Side-chain recognition between a minibinder and a Rap1a/Tai family immunity protein

A tyrosine stood out from a glycine-rich helix at the binding site of the target, a Rap1a/Tai family immunity protein from an unclassified Bradyrhizobium. Its designed partner was a 65-residue minibinder with three helices.

Target sequence: MLSGGSVRALDANYNTANTLMPGCRLALIPTASNDPFDQGFCMGLVYGIIFNSDACIPTSVTRAQAVRAVVQYIDAQPARIHESFAKLADAAITATWPCKP

Starting binder sequence: PTKEEKELAKALLVGAAAAYFPDLFSEDKLVSEEEFERLLEEAVKKLKEKGVFEAVEIYEKYYLN

Predicted structure:
Amino acid sequence: MLSGGSVRALDANYNTANTLMPGCRLALIPTASNDPFDQGFCMGLVYGIIFNSDACIPTSVTRAQAVRAVVQYIDAQPARIHESFAKLADAAITATWPCKP
Amino acid sequence: PTKEEKELAKALLVGAAAAYFPDLFSEDKLVSEEEFERLLEEAVKKLKEKGVFEAVEIYEKYYLN
Repeated sequence: MLSGGSVRALDANYNTANTLMPGCRLALIPTASNDPFDQGFCMGLVYGIIFNSDACIPTSVTRAQAVRAVVQYIDAQPARIHESFAKLADAAITATWPCKP
Repeated sequence: PTKEEKELAKALLVGAAAAYFPDLFSEDKLVSEEEFERLLEEAVKKLKEKGVFEAVEIYEKYYLN
């Protein structure tokens, strides 16, 4: 029963965009108090993806700004929401802050 | 493991740590890579102390191996 939380972390975890996007959208709403675990998980996932990314993100960029870029990118890709969130988020970050042409 | 699997493993660790310990990774702006690595080490320690092993095992399997 309590292992459901860890299953959610790993299972949400097929890591598809359609599974994780609700938490990401809530994370962008300052007054949202629903599902704080899912919101934190999304913020942490994006944060971790950034530090593995090949992008050139300015130091002034905030977590919320990065998550917003990810959400906007994925929302433009409805045919791909079954794909890995990490893959799509990395693509979003790289497209938003490219290092090289 | 693929690049995506390695990125997933690190992201899962950070996600779990941020979800269980909201004060970790709470900075609004991106921290330095050095601070990030320190926070990863703290996250592993705290998750193990809390008994949340799944994200830690994935991270250690794919990222540290």

That tyrosine, Tyr47, met the binder's first helix, its second helix and the loop between them. The first helix also ran past target Phe37, Phe41, Gly44 and Leu45, while the loop backbone was hydrogen-bonded to target Arg63. All structures and effects on binding described here were computed from a model of the interface, and none was measured.

Trial 1. Phe25Asp, in the binder's loop, lowered predicted affinity relative to the starting design. The phenylalanine had rested against target Tyr47 and made a backbone hydrogen bond to Arg63. With aspartate, the binder could not be placed reliably, perhaps because a short, charged side chain was a poor substitute for a ring beside the tyrosine. The starting design remained the current lead.

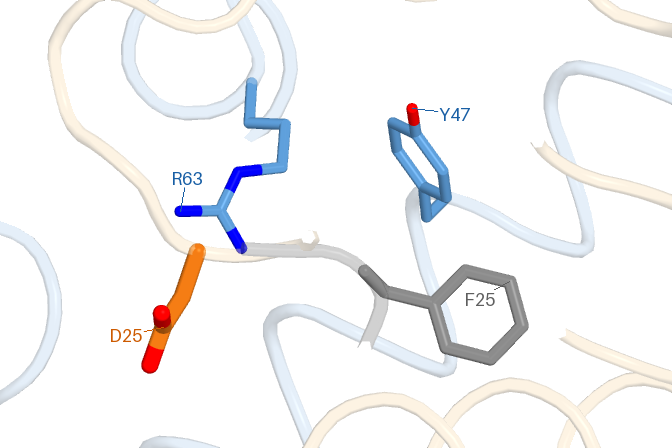
Phe25Asp is overlaid on the earlier pose near target Tyr47 and Arg63, with the old side chain in gray, the new one in orange and target residues in blue. In every panel, a dashed line is a polar contact in that particular model; some don't hold up in repeat predictions, and the text doesn't count them.

Trial 2. Glu54His, in the third helix, left the modelled interaction about as strong as before. The glutamate had touched and hydrogen-bonded to target Ser6, whereas histidine found no lasting partner. Binder Glu33 also lost its contact with target Phe51. Neither interaction appeared to contribute much, and the substitution was not kept.

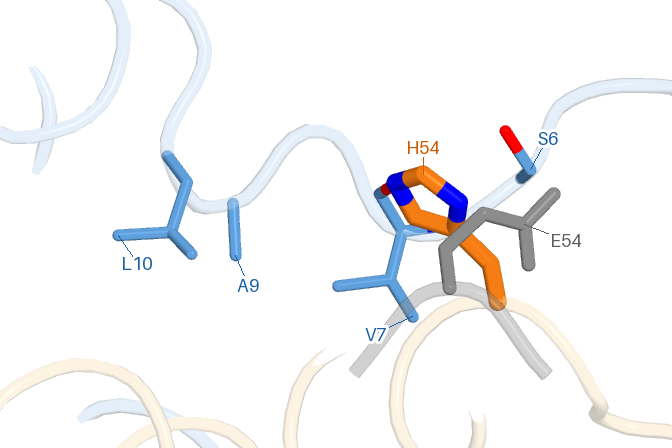
Glu54His is shown with target Ser6, Val7, Ala9 and Leu10.

Trial 3. With Leu12Trp in the first helix, the modelled interaction became much stronger. Leucine had lain against target Phe41, and the larger indole kept that contact while reaching Ala9 and Phe37. Farther away, binder Asp28 gained a hydrogen bond to the backbone of target Ala64, and binder Val31 settled against Tyr47. Broader coverage of the aromatic patch and a better-seated loop may both have helped. This variant became the current lead.

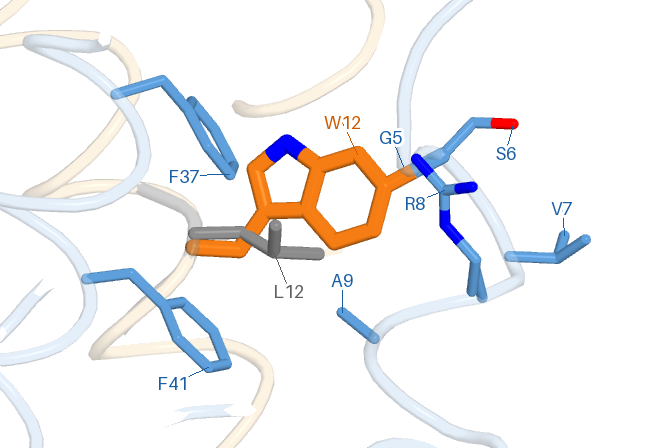
Leu12Trp is shown near target Ser6, Ala9, Phe37 and Phe41, with the old binder overlaid on the new pose.

Trial 4. The loop substitution Val31Tyr came out roughly level in the prediction and was not retained. Both residues leaned on target Tyr47 and formed a backbone hydrogen bond to it, so the added ring found no new partner. Binder Asp28 lost its main-chain hydrogen bond with target Arg63, at no evident net cost.

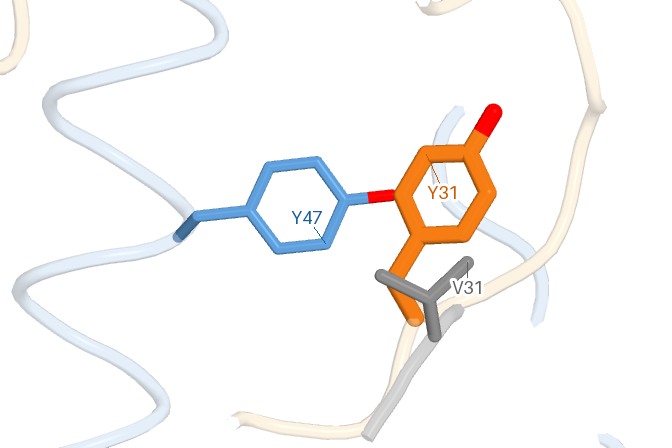
Val31Tyr is shown beside target Tyr47.

Trial 5. Leu8Gln/Ala11Tyr/Glu33Val was computed to be highly unfavorable, and no dependable binding arrangement emerged. In the current lead, binder Leu8 contacted target Ala9, Leu10 and Asn15, Ala11 sat against target Phe41, Gly44 and Leu45, and Glu33 touched target Phe51. A tyrosine probably could not fit where the alanine methyl group met the target helix. Making position 8 polar may also have hurt, but the three effects were not separated.

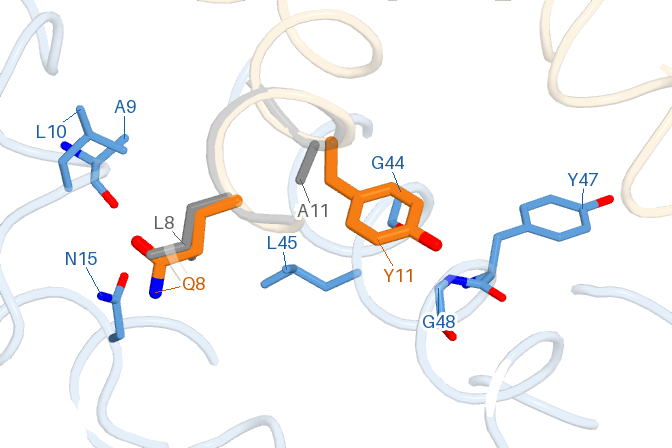
Ala11Tyr and Leu8Gln are overlaid on the earlier pose near target Leu10, Asn15, Gly44, Leu45 and Gly48.

Trial 6. Predicted affinity was lower for Asp28Glu/Leu30Met/Glu33Ile. Binder Leu30 had nestled among target Tyr47, Ile50, Val61, Thr62 and Arg63, of which methionine retained only Tyr47 and Ile50. Binder Glu28 preserved the main-chain bond with Arg63 but lacked aspartate's contacts with Thr62 and Ala64, while Ile33 still met target Phe51. A looser fit of the loop was a plausible cause, since branched leucine may have filled its niche better than flexible methionine.

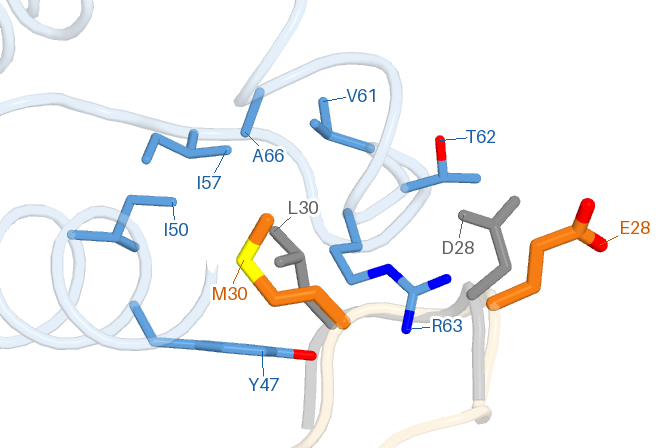
Leu30Met and Asp28Glu are shown with target Tyr47, Ile50, Val61, Thr62 and Arg63.

Trial 7. Ala16Val, in the first helix, made no appreciable difference to predicted affinity. Alanine had only grazed target Phe37, and valine made fuller contact with the ring. Binder Glu7 also gained a hydrogen bond to target Asn52. These additions brought no net advantage, and the current lead kept its alanine.

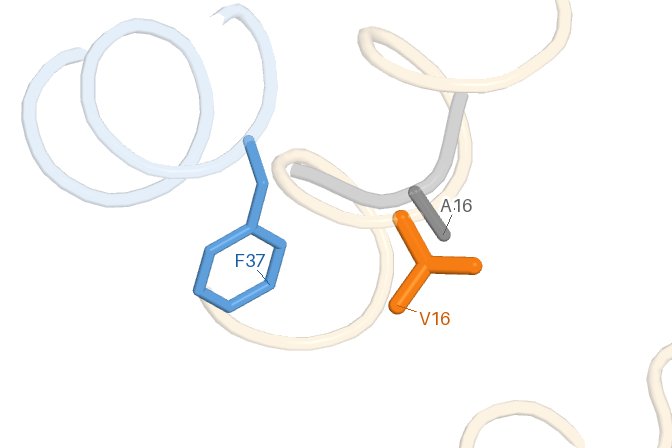
Ala16Val is shown next to target Phe37.

Trial 8. Val14Glu/Gly15Gln came out far behind in the prediction. Binder Val14 had covered target Gly40 and Gly44, while Gly15 lay just within reach of target Pro36, Phe37, Gly40 and Phe41. The variant had no well-defined position on the target. Glycines let helices approach closely, so there was probably little room here for long side chains and little water to satisfy their polar ends. Either substitution could have been responsible.

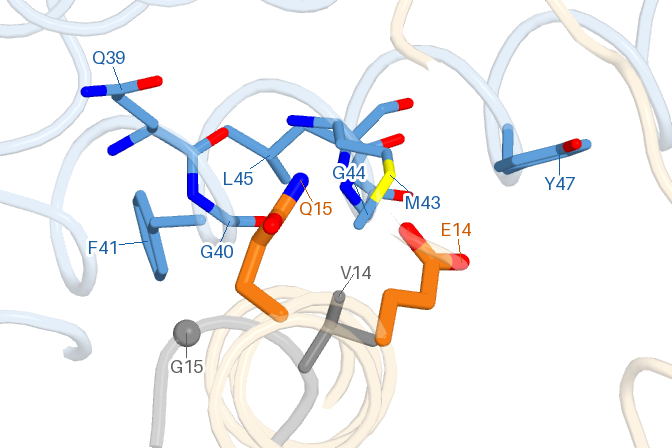
Gly15Gln and Val14Glu are overlaid on the earlier pose near target Gly40, Phe41, Met43, Gly44 and Tyr47.

Trial 9. The modelled interaction became much weaker with Glu5Asp/Gly15Glu, and the geometry of the complex was uncertain. Binder Glu5 had merely brushed target Leu10, and aspartate conserved its charge. The likelier cause was therefore the glutamate at binder position 15, which would have brought bulk and charge into the narrow space by target Phe37, Gly40 and Phe41.

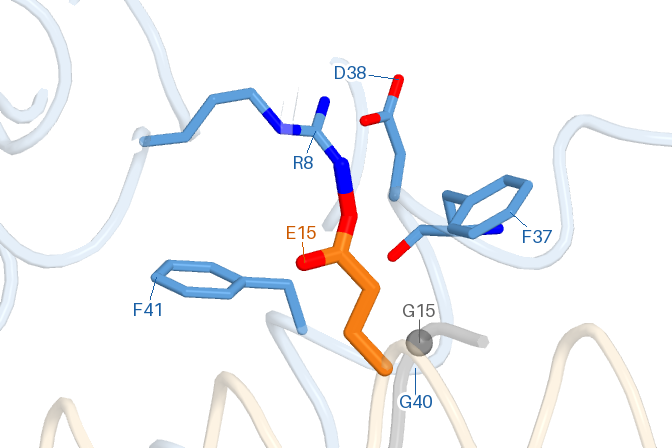
Gly15Glu is shown with target Arg8, Phe37, Asp38, Gly40 and Phe41.

Trial 10. Gly15Met/Glu33Val sharply reduced predicted affinity and gave no trustworthy placement of the binder. Methionine is nonpolar and would ordinarily suit target Phe37 and Phe41, which suggested that size was a problem at binder position 15 regardless of polarity. However, Glu33Val, opposite target Phe51, had also been present in trial 5, and its contribution could not be excluded.

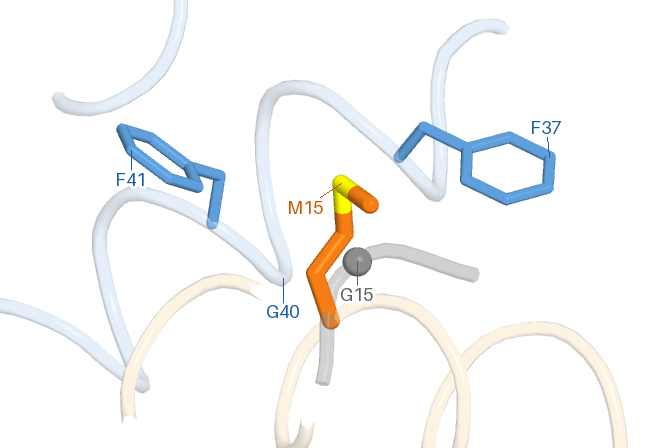
Gly15Met is shown with target Phe37, Gly40 and Phe41.

Trial 11. The pair Ala16Val/Glu27Tyr was computed to be unfavorable. Valine again made fuller contact with target Phe37, and binder Tyr27 kept the backbone hydrogen bond that glutamate had made to target Arg63. Because Ala16Val alone had been neutral, the loss pointed to Glu27Tyr or to the combination. The contacts did not explain it.

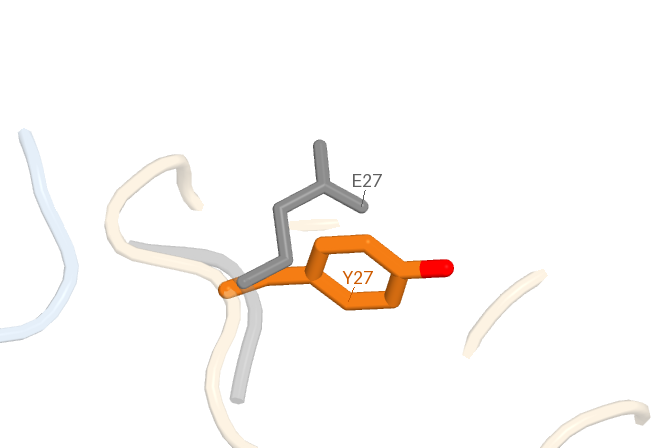
Glu27Tyr is shown with no target residue near enough to be drawn.

Trial 12. Ala19Lys/Asp28Pro came out ahead in the prediction and became the current lead, with Trp12 retained. Binder Lys19 kept alanine's contact with target Phe37 and extended to Pro36. Binder Pro28 gave up contacts with target Thr62 and Ala64 but held the main-chain bond with Arg63. Elsewhere, binder Glu7 bonded to target Asn52, Leu8 reached target Phe41, and Ile58 met target Leu10. Proline may have stiffened the loop in a useful shape, and lysine's methylene groups may have added nonpolar contact, although neither was tested alone.

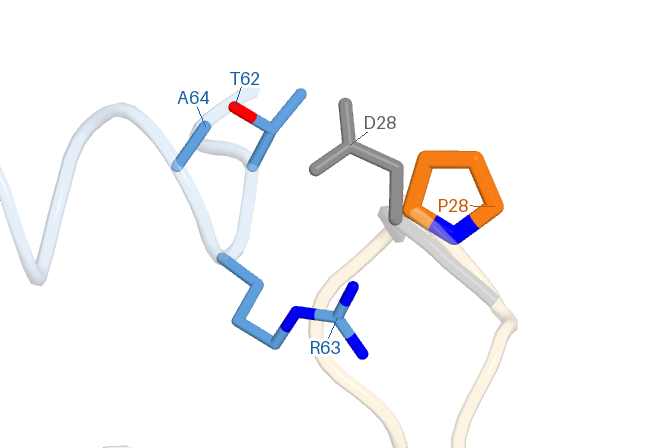
Asp28Pro is shown beside target Thr62, Arg63 and Ala64.

Trial 13. Leu30Trp left predicted affinity far below that of the current lead. The binder's leucine had occupied the niche formed by target Tyr47, Ile50, Val61, Thr62 and Arg63, and with tryptophan no convincing complex was obtained. The rigid indole was probably too large for this space and may have displaced the neighboring loop backbone.

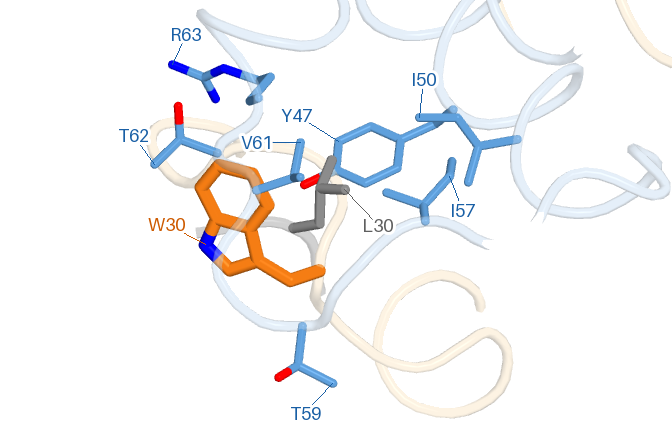
Leu30Trp is overlaid on the earlier pose among target Tyr47, Ile50, Ile57, Val61, Thr62 and Arg63.

Trial 14. Gly15Ala/Glu33Lys was computed to be about neutral and was not adopted. Where the binder's glycine had made only glancing contact, alanine fitted against target Phe37, Gly40 and Phe41, so there was evidently room for a methyl group. Binder Lys33 touched target Phe51 as glutamate had, which suggested that this contact depended little on the sign of the charge.

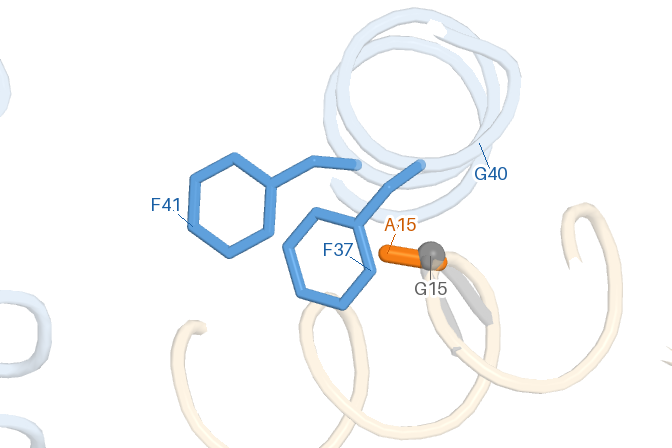
Gly15Ala is shown with target Phe37, Gly40 and Phe41.

Trial 15. With Lys10Met/Gly15Ala/Glu33Lys, the modelled interaction was essentially unchanged, and the current lead stood. Binder Lys10 had lacked a consistent partner, whereas methionine lay over target Gly44. Binder Ala15 engaged target Phe37 and Phe41, and Lys33 stayed on Phe51. Meanwhile, binder Trp12 lost touch with target Ser6, as did Ile58 with target Leu10, so gains and losses may have cancelled.

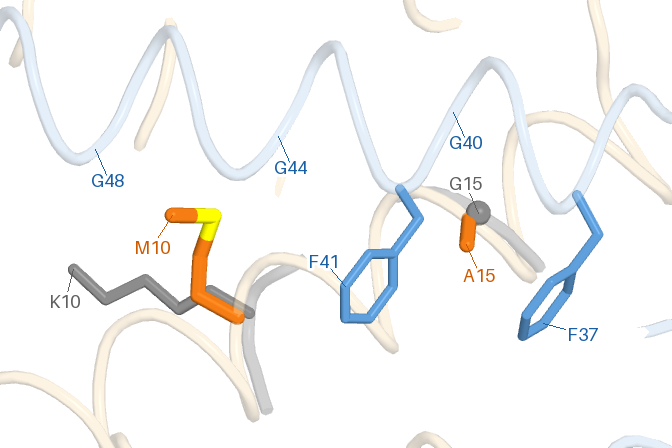
Gly15Ala and Lys10Met are shown with target Phe37, Gly40, Phe41, Gly44 and Gly48.

Trial 16. Predicted affinity was higher with Lys10Met/Trp12Leu/Gly15Ala, which became the current lead. Binder Met10 again reached target Gly44, and Ala15 met Phe37 and Phe41. The restored Leu12 kept both phenylalanines while giving up target Ser6 and Ala9. Binder Glu4 gained a hydrogen bond to target Ser84 and a contact with Ala86, although Val14 lost target Gly40. Tryptophan had helped greatly when position 15 was glycine, but once alanine shared the aromatic patch, the smaller leucine may have let the helix seat better. This remained an inference, because the variant also differed from that of trial 15 in retaining Glu33.

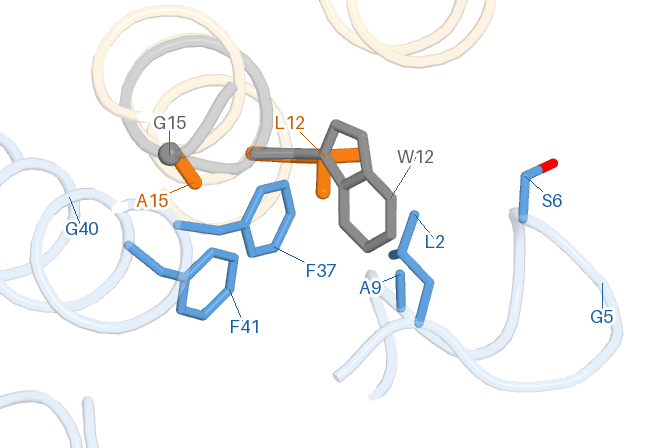
Trp12Leu and Gly15Ala are shown with target Ser6, Ala9, Phe37, Gly40 and Phe41.

Trial 17. Ala15Met/Ser26Trp/Val31Tyr fell far behind in the prediction, leaving the binder's placement unresolved. Binder Ala15 had rested on target Phe37 and Phe41, Ser26 had skimmed target Arg63, and Val31 had touched and bonded to target Tyr47. Val31Tyr had been neutral earlier, whereas methionine at position 15 had already accompanied a large loss. Crowding there was the simplest reading, though Ser26Trp may have contributed.

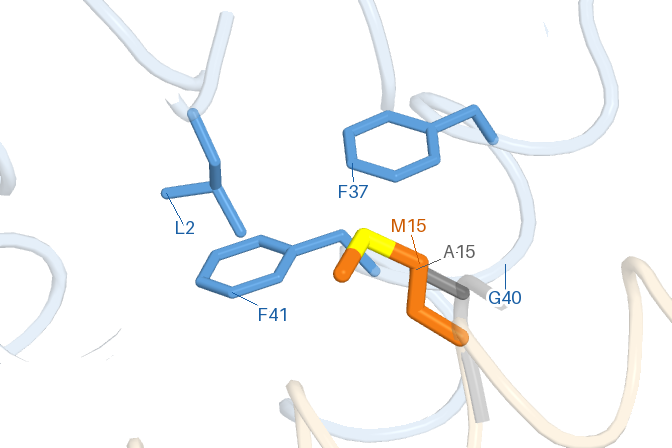
Ala15Met is shown with target Leu2, Phe37, Gly40 and Phe41.

Trial 18. Ala11Glu/Ala15Gly greatly weakened the modelled interaction, and no reliable bound structure was found. Returning to glycine removed the methyl group facing target Phe37 and Phe41, but earlier leads had tolerated its absence. Suspicion thus fell mainly on binder Glu11, which would have forced a carboxylate into the snug, nonpolar space that alanine occupied against target Phe41, Gly44 and Leu45.

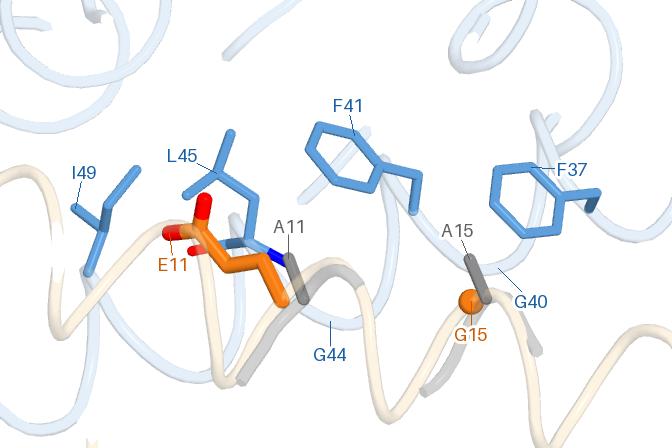
Ala11Glu and Ala15Gly are overlaid on the earlier pose near target Phe37, Gly40, Phe41, Gly44 and Leu45.

Trial 19. Ala15Thr was computed to be strongly unfavorable. Threonine kept alanine's contacts with target Phe37 and Phe41 and even added a hydrogen bond to the Phe41 backbone. Binder Lys3 gained a salt bridge with target Asp90, and Met10 reached target Gly48. However, binder Glu4, Glu7 and Leu8 lost their respective interactions with target Ala12, Asn52 and Phe41. The branched side chain may have shifted the helix at a cost the new bonds could not repay. As a single substitution, it gave the clearest evidence of how restrictive position 15 was.

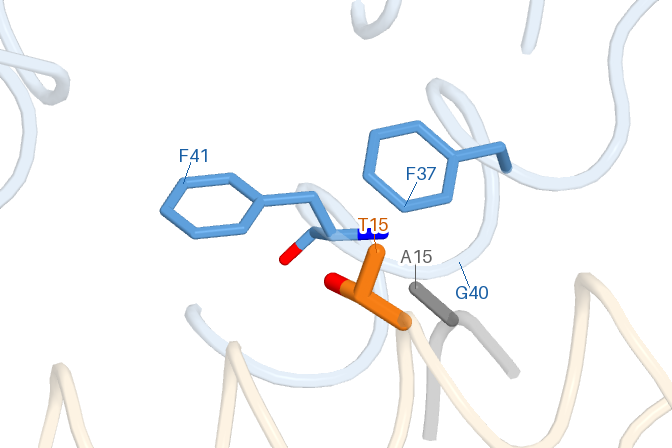
Ala15Thr is shown with target Phe37, Gly40 and Phe41.

The best design overall was the variant from trial 16, which had a confidently modelled interface and much higher predicted affinity than the starting binder. It differed from the start by Lys10Met/Gly15Ala/Ala19Lys/Asp28Pro, position 12 having returned to leucine.

Final binder sequence: PTKEEKELAMALLVAAAAKYFPDLFSEPKLVSEEEFERLLEEAVKKLKEKGVFEAVEIYEKYYLN

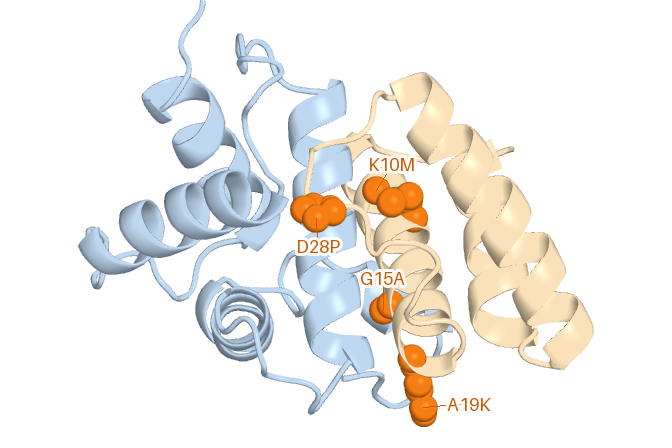
The final complex is shown with the target in pale blue, the binder in pale orange and the side chains that differ from the start as orange spheres.

Against this target, the predictions favored a first helix with small side chains where it approached most closely: alanine at binder position 11, and alanine or glycine at 15. Around them lay larger nonpolar residues, with Leu8 and either leucine or tryptophan at 12 serving the patch around target Phe37 and Phe41, and Met10 and Val14 covering target Gly44. The preferred size at position 12 appeared to depend on its neighbors.

In the binder's loop, the predictions favored Phe25, a leucine at 30 beside target Tyr47 and Ile50, and a backbone able to hydrogen-bond with target Arg63 and Tyr47. Pro28 was favorable in combination with Lys19, while positions 16, 31 and 54 each accepted a replacement with little effect. The changes to avoid, by these predictions, were aspartate at 25, tryptophan at 30 and threonine at 15, and probably also anything larger at 15 and any bulky or charged side chain at 11 or 14.